The target is a bacterial transcription factor zinc-finger domain-containing protein, with the sequence: MPMTPSDQEEEYFARLEFERRKKALAEQEKEAEAAERQRVLAVARNRCPKCGAPLVTITYRKVELDKCSACGGLWFDWGELDQVLAQEGDTGFLGGLKKIFG

The starting binder is an 86-residue miniprotein: GKSKKERKAEKMLAKALKVMKKSQREYYREERELLKKASKKERKEILKMLKEERGGVFLHVSPDMGTVDMFIRGIGTMQHIRFVAQ

Co-folded model of the target and the binder:
């Protein structure tokens, strides 16, 4: 049986609507993935990467660093290690870091 | 005066900091190249991503075990390096 002109019109609009919904769903998935990534980062940002314990802020020679509350390891944000090392001028600086680790 | 153990621990820490400095430089090479070529706007966005992802490095020295653990976090990535420090 031949298709009527109105059947062809309905098929055209159905495909158009399907493509619109497919695009909207893809954008929604993108937003959900970004939101989940931000949620995971919010939980992980202040946790020790070795043991998962909370990081606590300490101050050493004008630099704020984080120290793991359990294992005592030190976290240096991007650029902070270079900043700390640039302040070093003697062996007392390295000795001071030992006190932080202990 | 410093004990023999304290002197050894300071040498381990000094060596660990040198390795960490080199390792973070190599790890962040792509970010440095992007920043070098970036416009002012692009530079701001890259630094914002490093802050949001909390890019950085973690150091733990275990004098009793003679080991160093390093974690290096970038944009969506993390690397763990462990080595014996003597």
């Amino acid at each position: 049986m031949p298709m009527t002109p109105s059947d062809q019109e309905e098929e055209y609009f159905a495909r158009l609507e399907f493509e619109r919904r497919k695009k909207a769903l893809a954008e929604q998935e993108k937003e959900a993935e970004a939101a989940e990534r931000q949620r995971v980062l919010a939980v992980a940002r202040n946790r020790c990467p070795k043991c998962g314990a909370p990081l606590v802020t300490i101050t050493y020679r004008k630099v704020e660093l984080d120290k793991c509350s359990a294992c005592g390891g030190l976290w240096f944000d991007w650029g902070e290690l270079d900043q700390v090392l640039a302040q070093e001028g003697d062996t007392g600086f390295l000795g001071g870091l030992k006190k932080i680790f202990g | 005066g410093k004990s023999k153990k304290e002197r050894k621990a300071e040498k381990m820490l000094a060596k660990a900091l040198k390795v960490m400095k080199k390792s973070q430089r190599e790890y962040y090479r792509e970010e440095r190249e992007l920043l070098k070529k970036a416009s002012k706007k692009e530079r701001k966005e890259i630094l914002k991503m490093l802050k949001e992802e909390r890019g950085g490095v973690f150091l733990h020295v275990s004098p009793d075990m003679g080991t160093v653990d390093m974690f290096i976090r970038g944009i969506g990535t993390m690397q763990h390096i462990r080595f014996v420090a003597q």

The site combines a strand, loops and a helical surface. Binder V57 and L59 form backbone hydrogen bonds with target F76 and L74, as neighbouring strands do in a sheet. The binder's first helix lies against target L81, L85, L97 and F101, while its second strand faces target P49 and K50. All structures and outcomes here come from computation, not measurement. Each round modifies the incumbent, the best design so far, and is compared with it.

Round 1 changes the binder from L to Y at position 47 and G to K at position 56. L47 grazes target W78, and G56 lies lightly against target W75 through W78. Predicted affinity declines. Y47 finds no steady partner, K56 presses against target W75 and D77, and the binder shifts, losing the hydrogen bond from its Q24 to target D82. A long side chain at 56 may crowd the strand pairing.

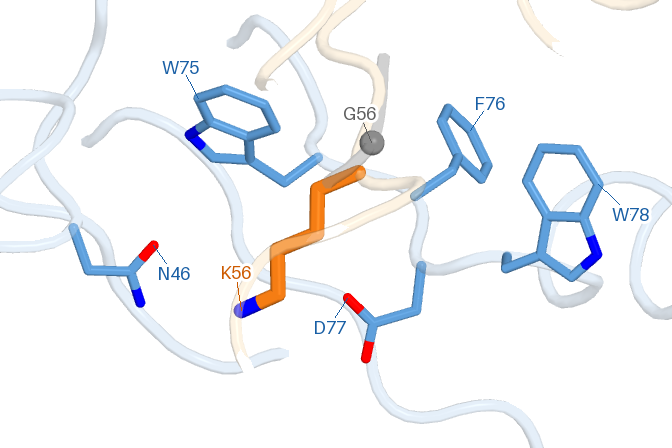
G to K at position 56, with the old side chain gray, the new one orange and target N46 and W75 through W78 blue. Here and below, any dashes link polar atoms that lie close in one sampled model; a bond that most other predictions lack is treated as absent in the text.

Round 2 replaces A with W at position 14, which just reaches target L94, and G with F at position 56, beside the target strand. The calculations indicate that the pair strongly disfavors complex formation. No reliable binding arrangement emerges. Both replacements add large rings where there was little or no side chain, so crowding is plausible at either.

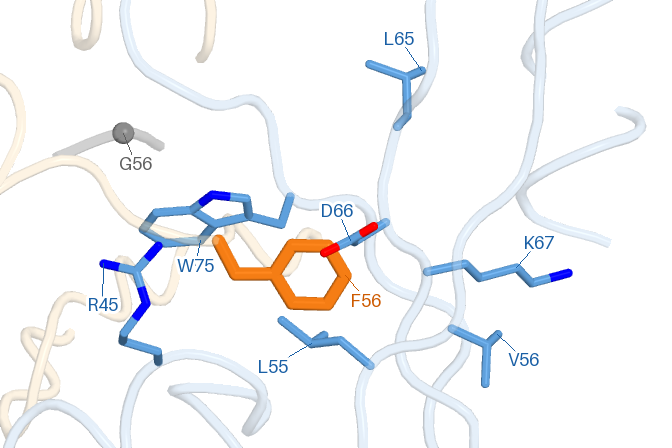
G to F at position 56, laid onto the earlier pose, near target R45, L55, D66 and W75.

Round 3 tries E to Q at position 52 and G to A at position 56. E52 brushes target Q38, L41 and R45, while G56 skirts the strand. This variant is predicted to be less able to bind. A56 makes a backbone hydrogen bond with target F76 and touches D77 and W78, but the binder moves, and its K51 and R54 lose hydrogen bonds to target R45. Even a methyl group may disturb the fit, although Q52 could also be responsible.

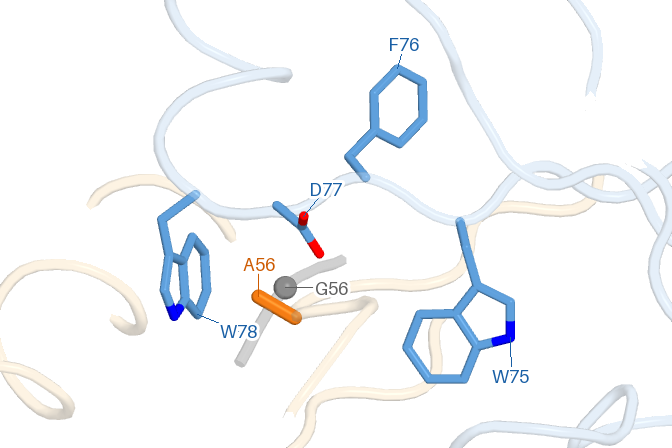
G to A at position 56, beside target W75 through W78.

Round 4 combines G to V at position 56, by the target strand, with R to M at position 73, which rests on target W75. The computed consequence is greatly weakened binding, and the complex cannot be modelled with confidence. Branched valine may fit poorly in glycine's place, but the effect of removing arginine's charge cannot be separated from this.

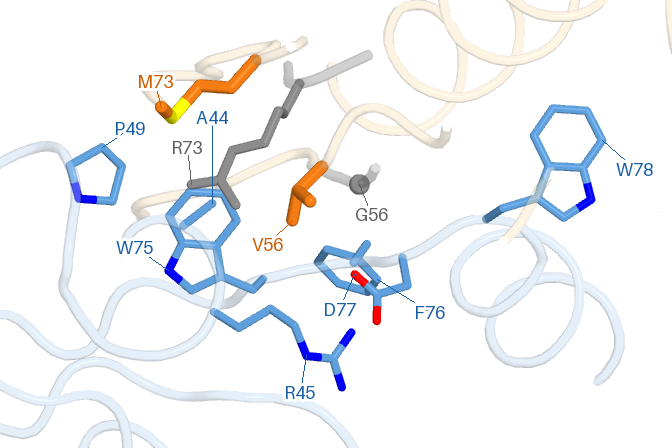
R to M at position 73 and G to V at position 56, near target R45, P49 and W75 through W78.

Round 5 makes F to G at position 58 and R to E at position 73. F58 nestles among target C48, P49, C68, G73, L74 and W75, and R73 shares W75. The predicted strength of binding shrinks sharply, with no dependable placement of the binder. Deleting the ring probably empties a well-filled hollow, while the charge reversal may add to the cost.

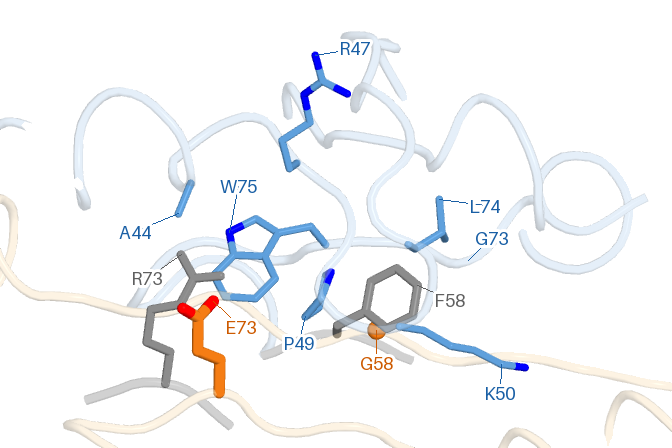
F to G at position 58 and R to E at position 73, laid onto the earlier pose, near target P49, K50, L74 and W75.

Round 6 introduces G to N at position 56, alongside the target strand, and F to W at position 58, in the hollow by target P49 and W75. Predicted affinity falls far below the incumbent's, and the binder's position is uncertain. Tryptophan may be too large for the hollow, or asparagine may be unable to stand in for glycine.

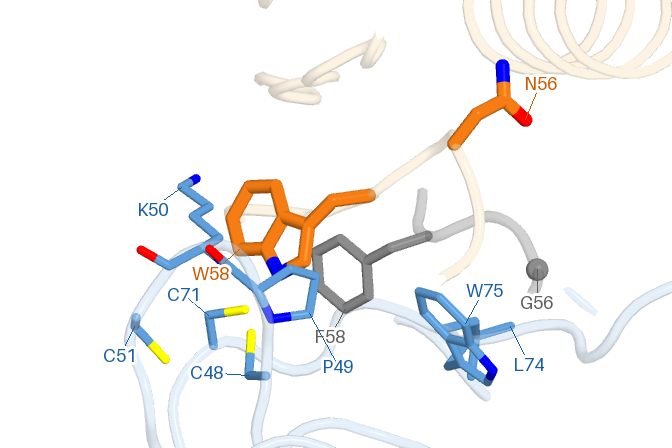
F to W at position 58 and G to N at position 56, laid onto the earlier pose, near target C48, P49, K50 and W75.

Round 7 pairs G to V at position 56 with V to W at position 57. G56 only skims the target strand, whereas V57 touches target F76 and hydrogen-bonds to its backbone. The calculations indicate that complex formation is heavily disfavored, and they yield no trustworthy structure. Added bulk at adjacent positions may keep the two backbones apart.

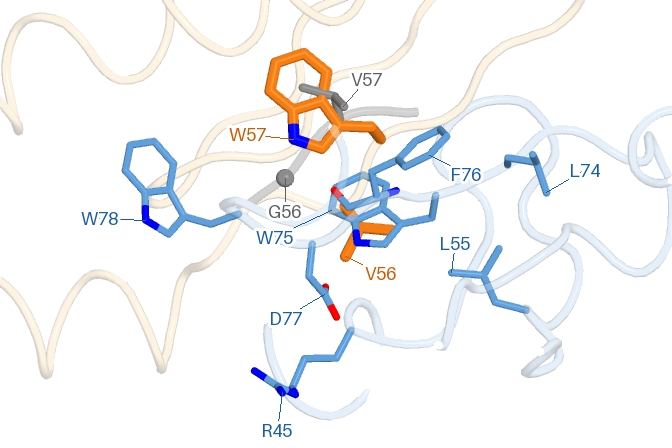
V to W at position 57 and G to V at position 56, laid onto the earlier pose, near target L74 through W78.

Round 8 changes E to K at position 10, which forms a salt bridge with target K98, and R to Y at position 73, against target W75. The variant is expected to be less able to bind. Y73 spreads over target V40, P49 and W75, but K10 has no steady contact and the binder shifts. Trading an opposite charge for a like one near target K98 may outweigh anything the ring adds.

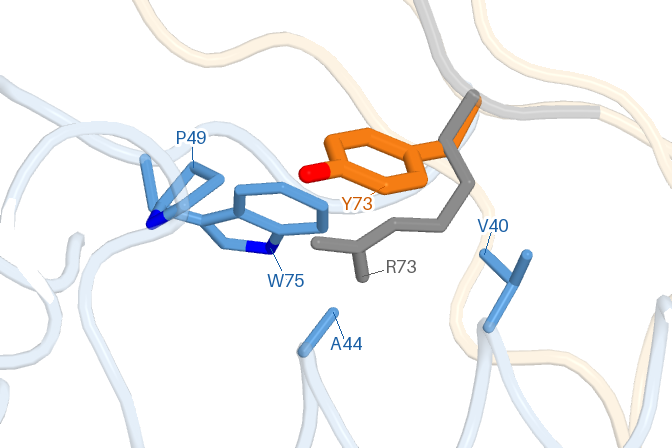
R to Y at position 73, with the old binder laid onto the new pose, near target V40, A44, P49 and W75.

Round 9 replaces Y with K at position 28 and D with W at position 69. Y28 leans on target W78, and D69 forms a salt bridge with target K50. The modelled consequence is strengthened binding, and this variant becomes the incumbent. K28 forms a salt bridge with target D82, while W69 lies against target K50. The binder settles differently, bringing its L17 onto target D90 and L94 and its M20 onto target F93. The new charge pair and the reseated helix may both help, though neither replacement is tested alone.

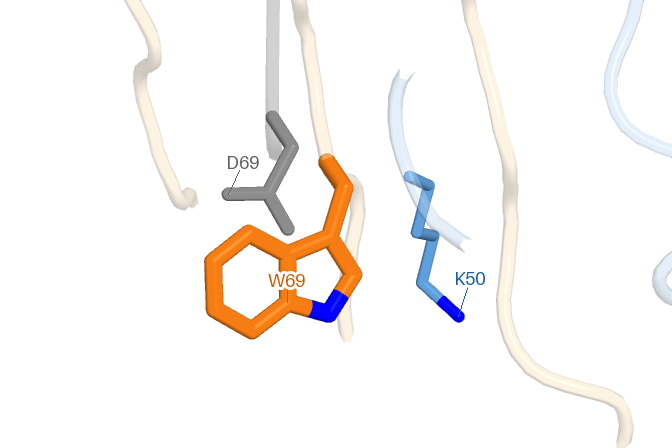
D to W at position 69, beside target K50.

Round 10 makes G to S at position 1, which has no steady target contact, and G to P at position 55, whose backbone hydrogen-bonds with target W78. The predicted strength of binding grows, and both replacements are carried into the new incumbent. P55 keeps the hydrogen bond and adds its ring against W78, while binder Q24 gains a hydrogen bond to the backbone of target G79. Proline may also stiffen the loop entering the strand. It is the likelier contributor, since S1 still lacks a partner.

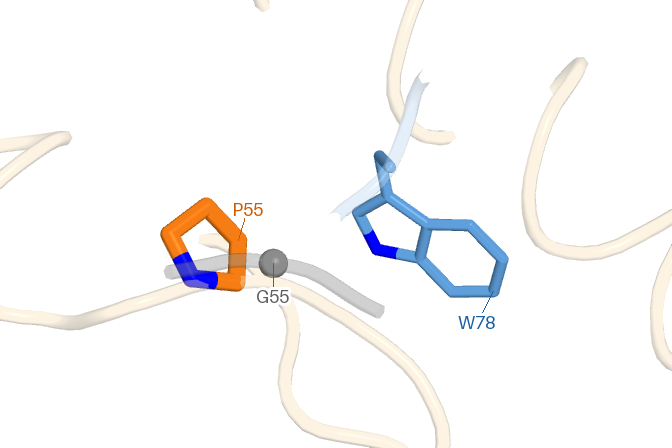
G to P at position 55, beside target W78.

Round 11 tries Q to H at position 24 and V to Y at position 61. Q24 touches target W78 and hydrogen-bonds to G79 and D82, and V61 rests on target F101. Predicted affinity drops relative to the incumbent. H24 keeps the D82 bond and reaches target L81 and L85, but loses the G79 bond. Y61 extends to target K98, and binder L17 slips off target D90 and F93. The larger rings may gain local contact at the expense of the helix's seating.

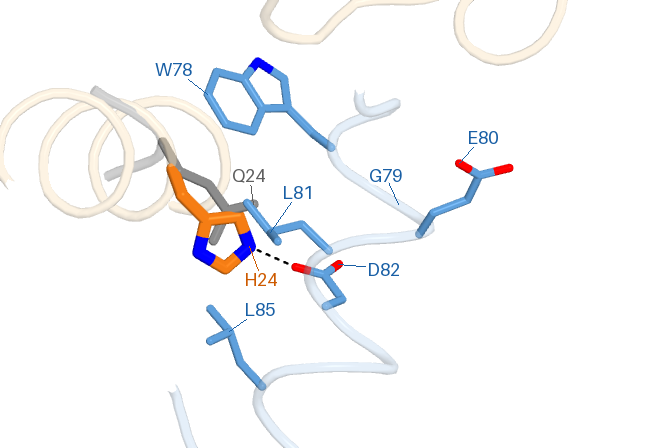
Q to H at position 24, near target W78, G79, L81, D82 and L85.

Round 12 combines K to Y at position 21 with P to T at position 63. K21 touches target L85 and forms a salt bridge with D90, while P63 grazes target F101. The calculations indicate that complex formation is strongly disfavored. Y21 retains L85 but cannot supply the charge, T63 has no steady contact, and binder L17 leaves target D90 and L94. The salt bridge may anchor the helix, and proline may help shape its own loop.

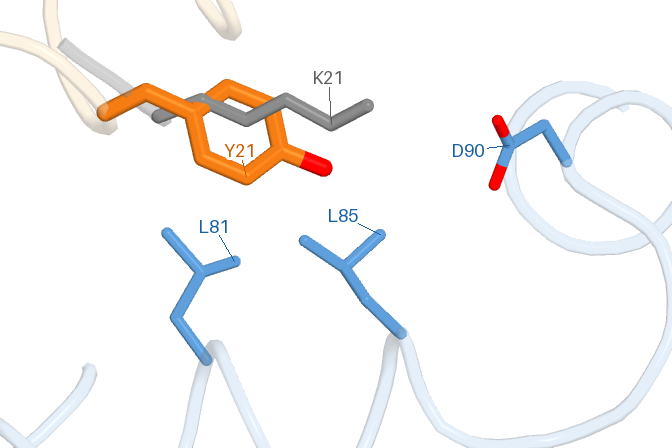
K to Y at position 21, near target L81, L85 and D90.

Round 13 changes K to F at position 28, the partner of target D82, and E to R at position 53, which has no steady partner. The variant is predicted to be less able to bind. F28 lies on target W78, much as the original tyrosine did, R53 remains unengaged, and binder R54 loses its hydrogen bond to target N46. Together with round 9, this suggests that a positive charge serves position 28 better than a ring.

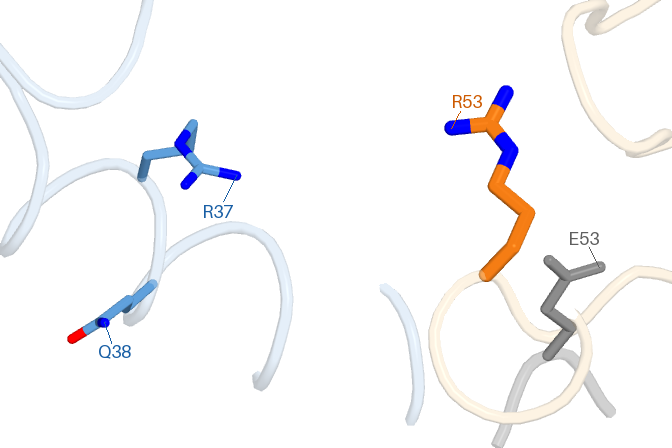
E to R at position 53, near target R37 and Q38.

Round 14 makes W to D at position 69 and R to K at position 73. W69 covers target P49 and K50, and R73 now makes a backbone hydrogen bond with target W78. The computed consequence is roughly preserved binding, and the incumbent stays. D69 only brushes K50, while K73 lies against target V40 and W75. Tryptophan at 69 therefore seems dispensable, unless the lysine compensates for its loss.

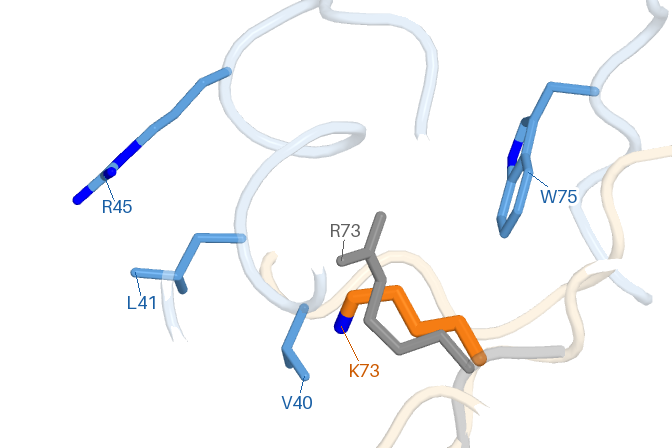
R to K at position 73, near target V40, L41, R45 and W75.

Round 15 replaces S with A at position 23, against target W78, and V with G at position 61, against target F101. The predicted strength of binding shrinks. A23 still touches W78, but G61 hardly reaches F101, and binder M65 loses target G102. Removing valine probably costs nonpolar contact and may loosen the strand, since glycine is much more flexible.

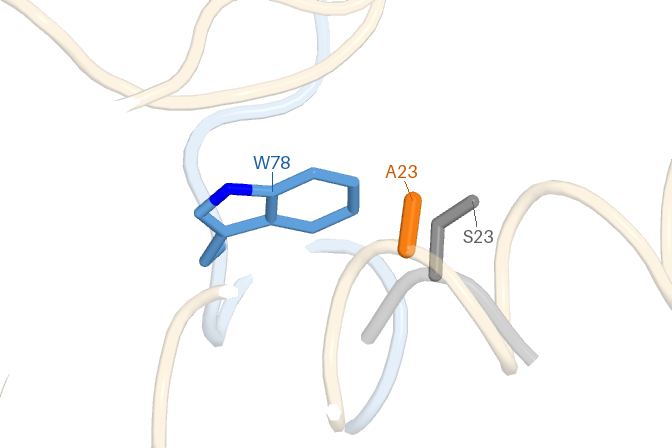
S to A at position 23, beside target W78.

Round 16 introduces A to V at position 14, which skims target L94, and S to V at position 23, which touches target W78. Predicted affinity declines steeply. V14 meets L94 more fully, but V23 loses steady contact, and the binder shifts so that its L17 leaves target L94 and its M20 leaves target F76. Valine is a poor helix former, and its branching may also keep this helix from lying close.

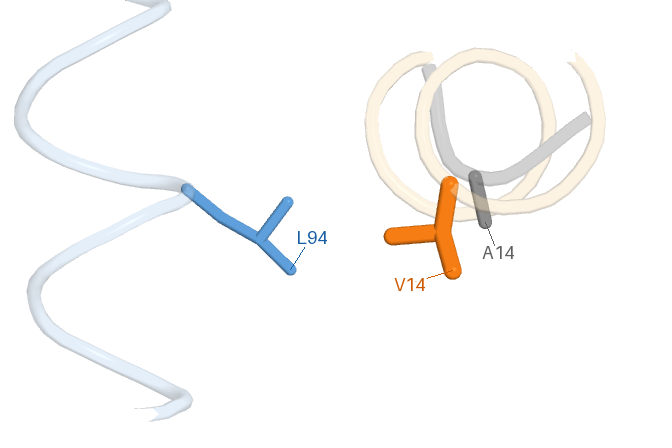
A to V at position 14, with the old binder laid onto the new pose, beside target L94.

Round 17 pairs L to V at position 17 with F to I at position 58. L17 sits among target L81, L85, D90, F93 and L94, while F58 fills the hollow between target P49 and W75. The calculations indicate that complex formation is greatly disfavored. V17 retains only F93, I58 retains only W75, and the binder shifts. Both side chains remain hydrophobic, so the likely problem is insufficient reach or unsuitable shape.

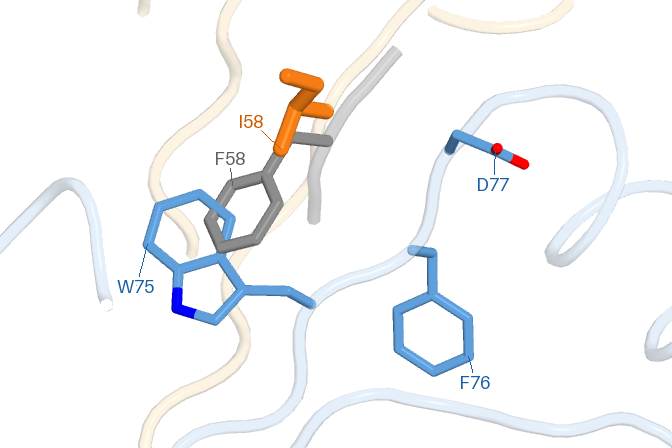
F to I at position 58, with the old binder laid onto the new pose, near target W75, F76 and D77.

Round 18 changes P to R at position 55, against target W78, and H to N at position 60, which touches target K50, C71 and G73 and hydrogen-bonds to the C71 backbone. The variant is expected to be less able to bind. R55 keeps the backbone bond to W78 but loses the side-chain contact. N60 keeps the C71 bond and adds one to K50, yet no longer rests against C71. Hydrogen bonds apparently do not make up for the lost rings.

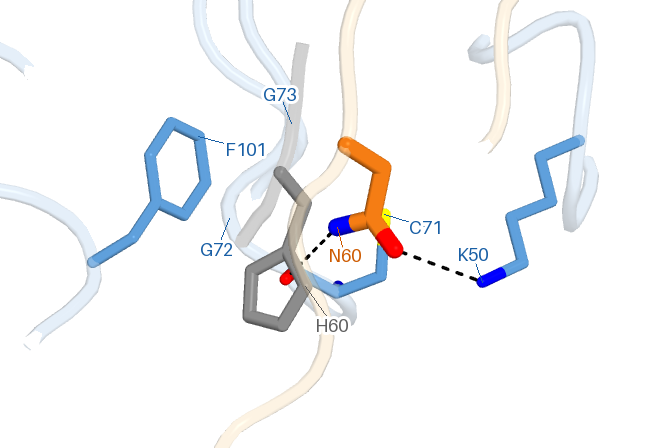
H to N at position 60, near target K50, C71, G73 and F101.

The best design overall is the incumbent from round 10, carrying G to S at position 1, Y to K at position 28, G to P at position 55 and D to W at position 69. Its interface is modelled with confidence, and it is predicted to bind far better than the start. Its sequence is: SKSKKERKAEKMLAKALKVMKKSQREYKREERELLKKASKKERKEILKMLKEERPGVFLHVSPDMGTVWMFIRGIGTMQHIRFVAQ

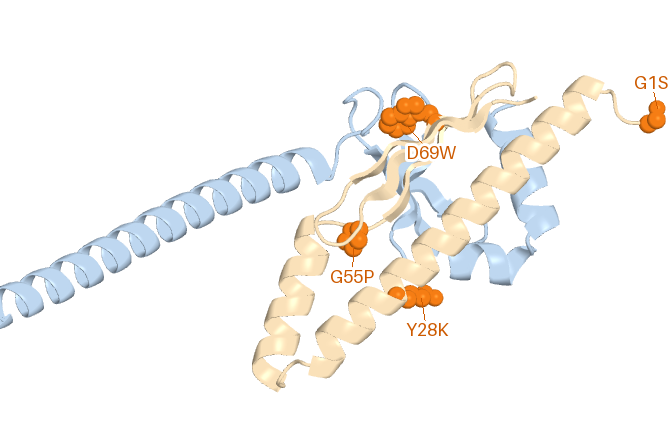
The whole final complex, with the target pale blue, the binder pale orange and side chains that differ from the start as orange spheres.

The predictions favor a binder that pairs a strand with target L74 and F76 and lays a helix across the neighbouring hydrophobic surface. Because the replacements come in pairs, preferences at individual positions remain inferences. In and around the binder's strand, the favored residues are proline at 55 against target W78, glycine at 56, compact valine at 57, phenylalanine at 58 in the hollow by target P49 and W75, histidine at 60 by target C71, and valine at 61 against target F101. Positions 69 and 73 appear to allow some latitude.

On the binder's helix, the predictions favor leucine at 17 among the target's nonpolar side chains, small residues at 14 and 23, and glutamine at 24 for hydrogen bonds to target G79 and D82. Complementary charges flank this core, with binder E10 facing target K98, K21 facing D90, and K28 facing D82. They argue against removing those charge pairs, shortening L17, resizing F58, or adding any of the tested side chains at position 56.